# Mutating a minibinder against a DUF2716 domain-containing protein

The target is a DUF2716 domain-containing protein from Actinomycetes.

Target sequence: MSDLPAEPPAPTQQAWTELTHTDHQQAWAAFHARYHFRASPHPEDWPAIHEPTPSLTFDLTAINDGAQRAAAYDAINAEALRCFLWALHDVDELLVLDWQHPTHILRPHQQALTDPTHWQVPVYPDGDYCAFFTPDLTEGTFGHPWEKSLCVIGPRLIDSLGRSLSTWLPLLRQDGQLMHERSR

Starting binder: MTIKEKAEYILKNYSDEELDEIFSPRYREKEIKEKVTGREFVEYVYDNPEETEKQSETVGPRLEFFINAKQ

Predicted complex (target, then binder):
């Protein structure tokens, strides 16, 4: 059996593919229309989107030195991939928005099979607005580079990634509302 | 404004700390592929405006964004 010639494998999709300019423009237009994205360095304009119901936004400001930051980067990206695979198991492709840079499609199953630690664009907000969404834009993450926050959007990711992050990260907002109590 | 004039404005109107935040390490490495401070990044753009325009479609728009943010 192991020595028999196999049929040629089906073409393997890449984990990360860049969208065309046209598809990039359409993706950003759809994101803007749904979330009213407005980039601003001024805190009075944060969090740059209308955070929906349901959503949980985590505070990353306590992660400030090189070792802590490297650990958080790895942990958040790895946990996001795990949750994309498990909680969004029926979604083959995620739309990945990287402010002022090309837009990509991520295929989480292909990433897990090929190089689970390679992030063309990270989930962790490492210096740019970075967003990951199901194609219908109802489940996703939004990382804010200057607020130092990560918003988890949609009931499936909230129940998976949101629950996981709640075990070690402070909650800044729920459903777009600042927390009334210090602890969450 | 030319990209050189945009860079000059940014150098005059933003502190070192602000420049390190708005031109993050990831952004700086993507655009010029060197490990530099935020100020050194904008100084590179100021000193190499034609090369920057030739090699990057994002630096001009980002400079413009932060010029408008000060006004």
């Amino acid at each position: 059996m192991s020595d028999l010639p196999a049929e040629p494998p089906a073409p393997t999709q890449q984990a990360w593919t860049e969208l065309t300019h046209t598809d990039h423009q359409q993706a950003w237009a759809a994101f803007h229309a749904r979330y009213h994205f407005r980039a601003s360095p001024h805190p009075e304009d944060w969090p740059a989107i209308h955070e929906p119901t349901p959503s949980l936004t985590f505070d990353l400001t306590a992660i400030n030195d090189g070792a802590q930051r490297a650990a958080a980067y790895d942990a958040i990206n790895a946990e996001a991939l795990r949750c994309f695979l498990w909680a969004l198991h029926d979604v083959d492709e995620l739309l990945v928005l990287d402010w002022q840079h090309p837009t990509h499609i991520l295929r989480p199953h292909q990433q897990a099979l090929t190089d689970p630690t390679h992030w063309q664009v990270p989930v962790y907000p490492d210096g740019d607005y970075c967003a990951f969404f199901t194609p219908d834009l109802t489940e996703g993450t939004f990382g804010h580079p200057w607020e130092k926050s990560l918003c988890v959007i949609g009931p499936r990711l909230i129940d998976s990634l949101g629950r996981s992050l709640s075990t070690w990260l402070p909650l800044l907002r729920q459903d777009g509302q600042l927390m009334h109590e210090r602890s969450r | 404004m030319t990209i050189k004039e945009k860079a000059e404005y940014i150098l005059k109107n933003y502190s070192d700390e602000e420049l390190d935040e708005i031109f993050s390490p990831r952004y700086r490495e993507k655009e010029i592929k060197e490990k530099v401070t935020g100020r050194e990044f904008v100084e590179y753009v100021y000193d190499n405006p034609e090369e920057t325009e030739k090699q990057s479609e994002t630096v001009g728009p980002r400079l413009e964004f932060f010029i408008n943010a000060k006004q």

All structures and binding outcomes here are computed, not measured.

## Around the target's His101 and Trp146

The first step is Glu31Leu, in a binder loop where the glutamate hydrogen-bonds to target His101. Predicted affinity is roughly maintained, and the starting binder remains the working design. Leu31 makes no lasting contact, which suggests that the hydrogen bond contributes little.

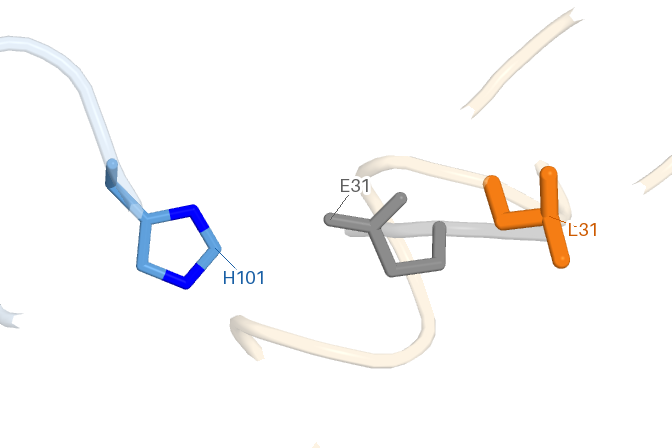
Glu31Leu beside target His101, with the old side chain gray, the new one orange and the target's residues blue. These views use one predicted model apiece and draw its polar contacts as dashes; the text counts only contacts that most of the models share.

Next comes Glu31Asp+Phe65Val. Besides changing that same glutamate, it replaces a phenylalanine in binder helix 5 that nestles among target Ala39, Ser40, Pro41, Trp99 and Trp146. The model reports impaired binding, and the pair is dropped. The variant cannot be placed reliably on the target. Valine is probably too small to fill the ring's space, though the aspartate may contribute too.

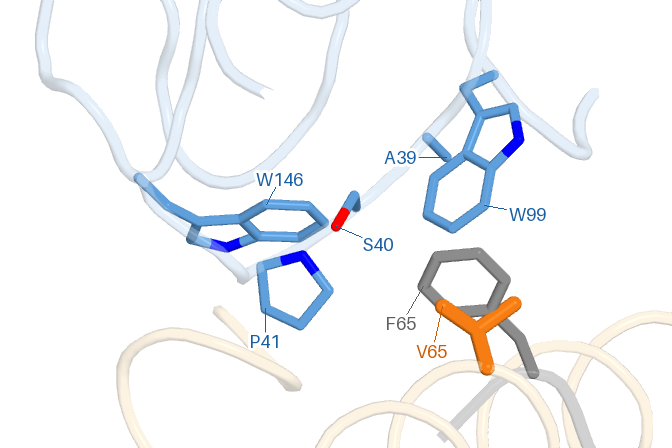
Phe65Val among target Ala39, Ser40, Pro41, Trp99 and Trp146.

Thr58Tyr changes a helix 5 residue resting against target Gln100 and His101. The predicted grip is tighter than before, and Tyr58 joins the working design. The tyrosine keeps both neighbors and also reaches target Pro102, so the gain likely comes from a broad ring covering more of this loop.

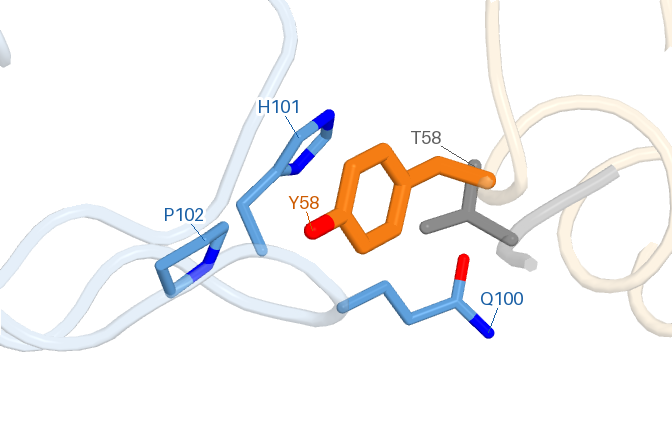
Thr58Tyr with target Gln100, His101 and Pro102.

Glu21Leu+Lys30Tyr replaces two charged residues. Glu21, in binder helix 2, forms a salt bridge with target Lys148, while loop residue Lys30 pairs with target Asp98 and lies against His101. The variant is predicted to associate more readily than the working design, and both mutations are carried forward.

Leu21 sits against target Pro41 and Trp146, with a backbone hydrogen bond to the latter, whereas Tyr30 finds no regular partner. The binder's loop contacts also shift: Ser24 hydrogen-bonds to target Asp128, Pro25 meets target Asp126, Arg26 trades target Pro122 and Asp126 for His101, and Glu31 loses its hydrogen bond. Leucine covering a nonpolar patch is a plausible explanation, but neither mutation is tested alone.

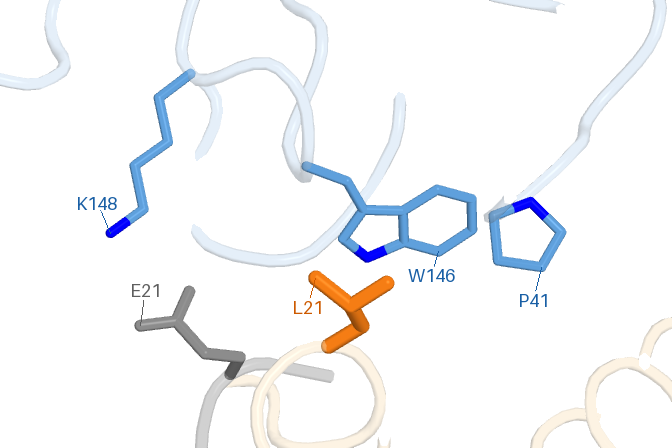
Glu21Leu with target Pro41, Trp146 and Lys148.

## Binder helix 5 and its surroundings

Glu31Tyr+Asn68Lys alters a loop position and a helix 5 position, neither now in steady contact with the target. This variant is a far weaker predicted binder and is set aside. No dependable bound arrangement emerges, so contacts cannot explain the loss or assign it to either mutation.

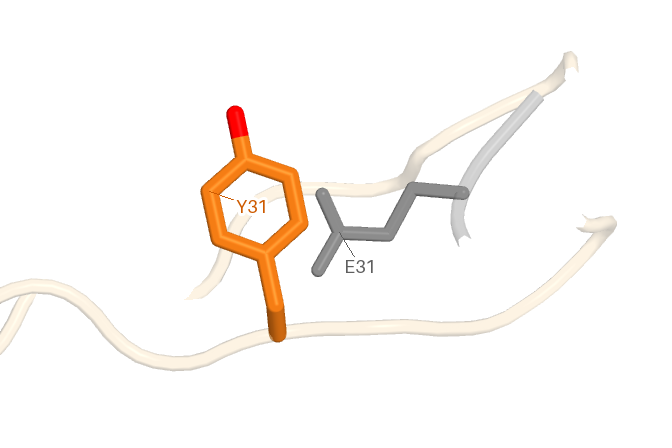
Glu31Tyr laid onto the working design's pose, with no target residue close enough to draw.

Val59Ile adds a methylene group to a helix 5 residue with no regular target partner. As a result, computed affinity decreases, and valine stays. Ile59 does not engage the target either, but binder Leu21 loses touch with target Pro41. The extra bulk may disturb the binder's own packing.

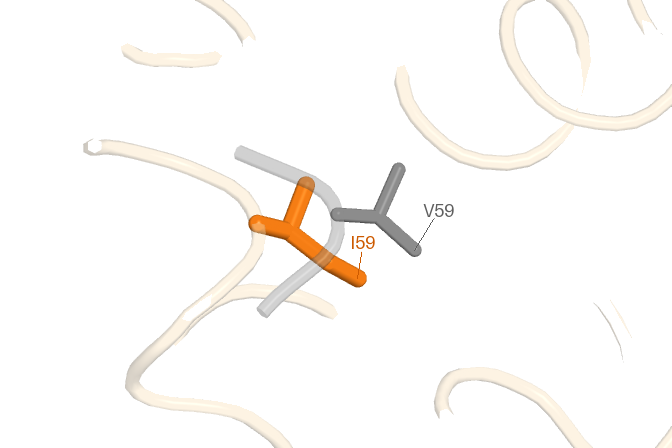
Val59Ile, with no target residue near enough to show.

Pro61Ala replaces a helix 5 proline that only grazes target Gln100. Predicted affinity falls sharply, so the proline is retained. Alanine grazes the same residue, and the differences lie elsewhere. Binder Arg26, Tyr58 and Arg62 gain contacts with target Asp126, Gln100 and Trp99, respectively, while binder Leu21, Ser24 and Pro25 lose theirs with target Pro41, Asp128 and Asp126. Proline's constrained backbone may set how the helix and neighboring segments meet the target.

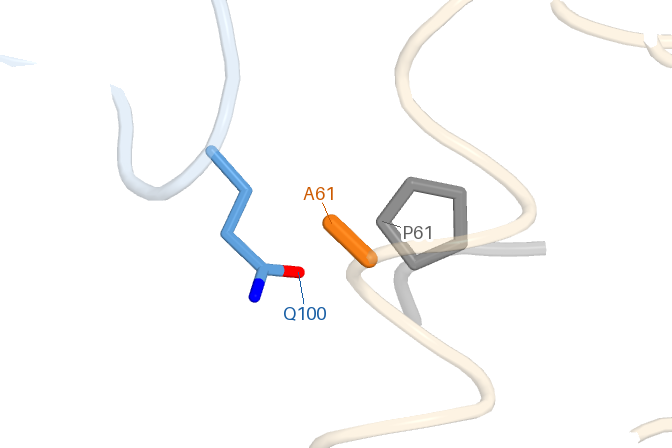
Pro61Ala next to target Gln100.

Glu31Tyr+Ala69Leu combines the loop tyrosine with a change near the end of helix 5, where Ala69 touches target Pro41 and makes a backbone hydrogen bond to His42. Modelled binding is severely impaired, and neither mutation is kept. The complex is too uncertain to read. Leucine might crowd a snug site, but Tyr31 also features in an earlier large loss.

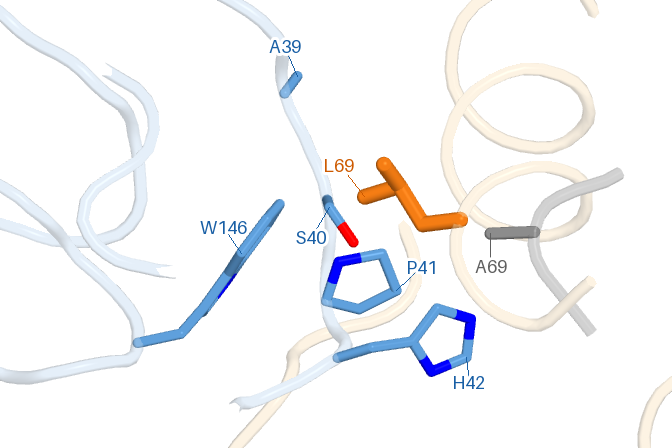
Ala69Leu overlaid on the working design's pose, with target Ala39, Ser40, Pro41, His42 and Trp146.

Pro49Gly+Pro61Ala changes a helix 4 proline that has no steady target contact, along with the one skimming target Gln100. The predicted grip is much looser, and both prolines stay. The model finds no convincing placement. Glycine could add unhelpful flexibility, although Pro61Ala already causes a large predicted drop alone.

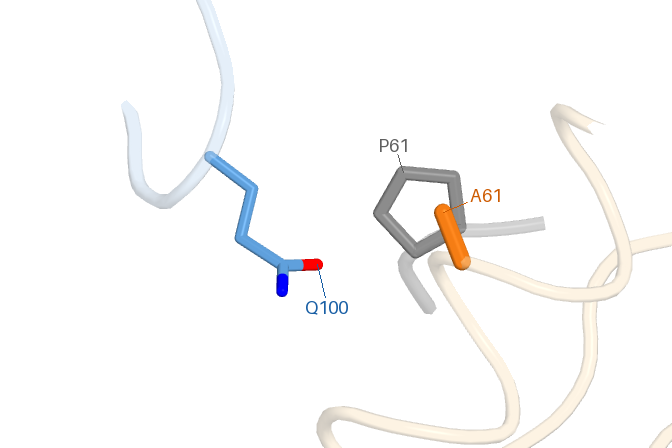
Pro61Ala from the double variant, laid onto the working design's pose beside target Gln100.

Gln55Glu+Pro61Ala pairs the same alanine with a new negative charge in helix 4, where Gln55 has no lasting target partner. The variant is expected to associate far less readily and is discarded. Glu55 remains unengaged, and Ala61 still brushes target Gln100. Binder Arg62 gains target Trp99, but Leu21 loses target Pro41 and its hydrogen bond to Trp146, and binder Ser24 releases target Asp128. The resemblance to Pro61Ala alone suggests a shared cause.

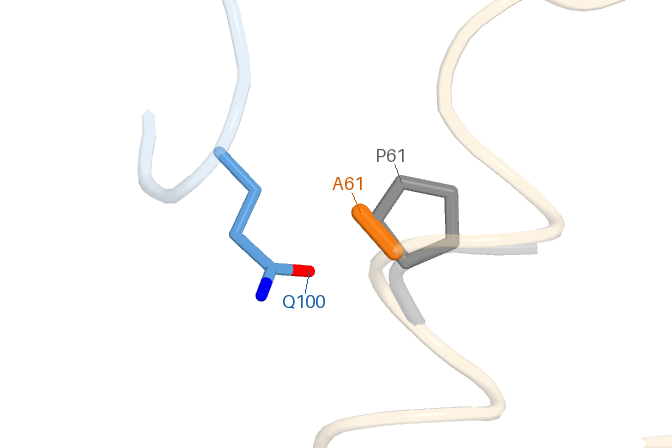
Pro61Ala in the Gln55Glu+Pro61Ala variant, with target Gln100.

## The binder loop facing the target's aspartates

Pro25His+Arg26Tyr changes adjacent loop residues. Pro25 leans on target Asp126, and Arg26 forms salt bridges with target Asp98 and Asp128 while lying against His101. The variant is a weaker predicted binder and is not adopted. His25 touches target Asp126 and Gly127, but Tyr26 holds nothing steadily. Binder Leu21 loses its hold on target Pro41 and Trp146, binder Ile22 meets that tryptophan, and binder Arg28 approaches the like-charged target Arg69. Removing a positive charge from an acidic patch probably matters, though the two mutations are not separated.

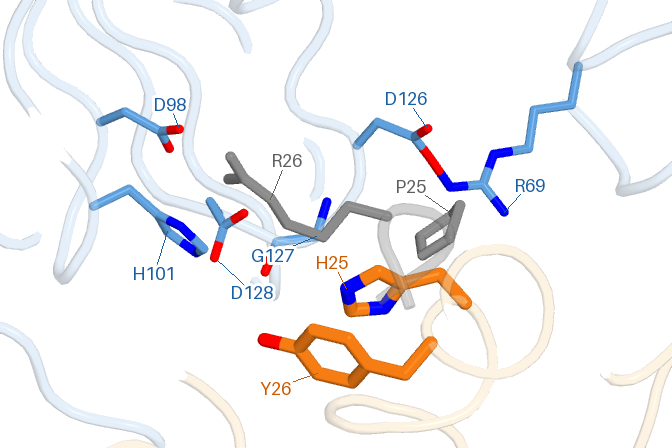
Pro25His+Arg26Tyr with target Arg69, Asp98, His101, Asp126, Gly127 and Asp128.

In Phe23Trp+Tyr58His, the loop phenylalanine has no regular target contact, while the tyrosine now rests on target His101 and Pro102. With these mutations, computed affinity decreases, leaving the working design unchanged. Trp23 just reaches target Gly127. His58 keeps target His101 and hydrogen-bonds to the Gln100 backbone, but misses Pro102. Binder Lys35 also gains a salt bridge to target Asp65. The new polar contacts may not repay the lost packing, or the tryptophan may strain the loop.

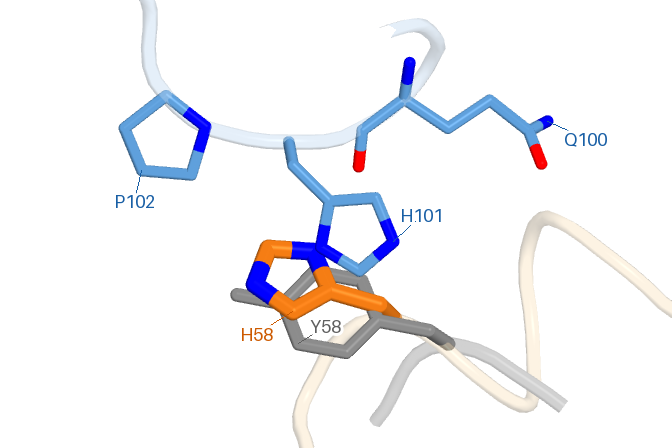
Tyr58His with target Gln100, His101 and Pro102.

## The contact face of helix 5

Phe23Tyr+Phe65Val adds a hydroxyl to that loop phenylalanine and replaces the ring lying among target Ala39, Ser40, Pro41, Trp99 and Trp146. Predicted affinity drops steeply, and both phenylalanines stay. As with the earlier Val65 variant, no trustworthy complex emerges. The recurrence points toward a need for the ring at position 65, without isolating it.

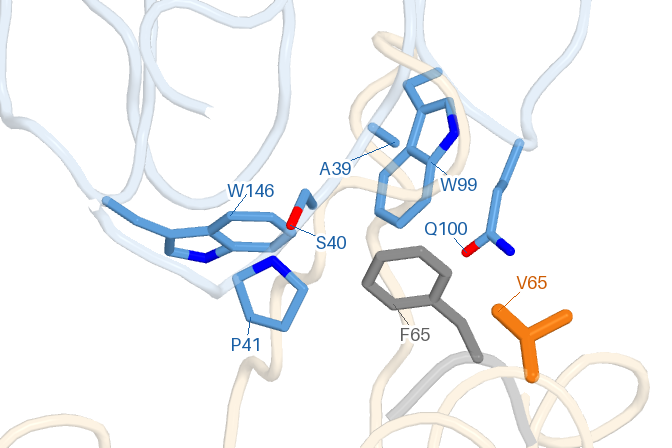
Phe65Val laid onto the working design's pose, with target Ala39, Ser40, Pro41, Trp99, Gln100 and Trp146.

Arg62Trp+Ala69Trp puts two large aromatics on helix 5. Arg62 forms a salt bridge with target Asp128 and hydrogen-bonds to the Gly127 backbone, while binder Ala69 meets target Pro41 and His42. The model returns greatly impaired binding, and the pair is rejected. The new contacts cannot be read with confidence. Tryptophan cannot replace arginine's charge and may not fit in alanine's place, so either could be responsible.

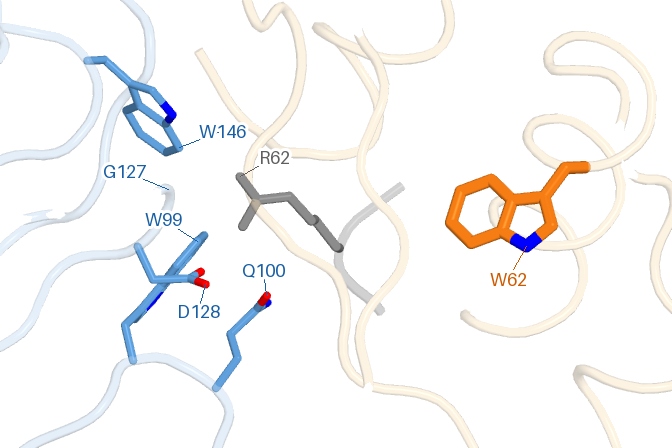
Arg62Trp overlaid on the working design's pose, with target Trp99, Gln100, Gly127, Asp128 and Trp146.

Tyr58Asn+Ala69Glu puts polar side chains in place of the ring on target His101 and Pro102 and the alanine beside target Pro41 and His42. The predicted grip is far looser, and neither is retained. Asn58 hydrogen-bonds to target His101 and the Gln100 backbone but no longer covers Pro102. Glu69 still touches target Pro41 but loses the His42 hydrogen bond. Binder Leu21, Ser24 and Pro25 also shed contacts, while Arg26 and Arg62 gain some. Changing both ends of the helix may unseat the wider interface.

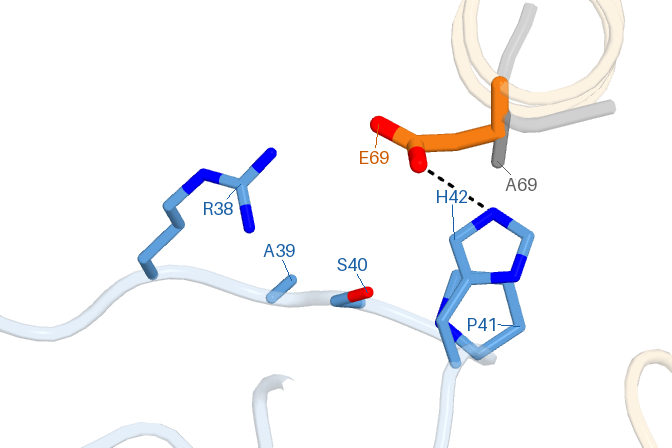
Ala69Glu with target Arg38, Ala39, Ser40, Pro41 and His42.

## The whole interface

The best design overall is Glu21Leu+Lys30Tyr+Thr58Tyr, predicted to bind far better than the start, through a confidently modelled interface.

Final sequence: MTIKEKAEYILKNYSDEELDLIFSPRYREYEIKEKVTGREFVEYVYDNPEETEKQSEYVGPRLEFFINAKQ

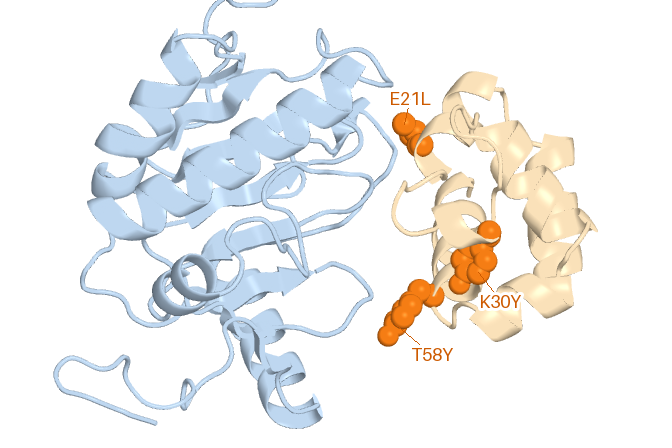
The final complex, with the target pale blue, the binder pale orange and the side chains from Glu21Leu+Lys30Tyr+Thr58Tyr as orange spheres.

The predictions favor nonpolar cover for target Pro41 and Trp146, supplied by binder Leu21, Phe65 and Phe66, with a small Ala69 beside target Pro41 and His42. They favor tyrosine at binder position 58, spanning target His101 and Pro102, the only gain traced to a single mutation. The acidic patch appears to want positive partners: binder Arg26 for target Asp98 and Asp128, and binder Arg62 for target Asp128, supported by the binder's hydrogen-bonding Ser24 and compact Pro25.

The predictions also favor keeping binder Pro61 and Val59, although they make little or no contact. With less certainty, because the evidence comes from paired mutations, they argue against shrinking Phe65 or Tyr58, enlarging Ala69, placing tyrosine at position 31, or trading either interface arginine for an aromatic.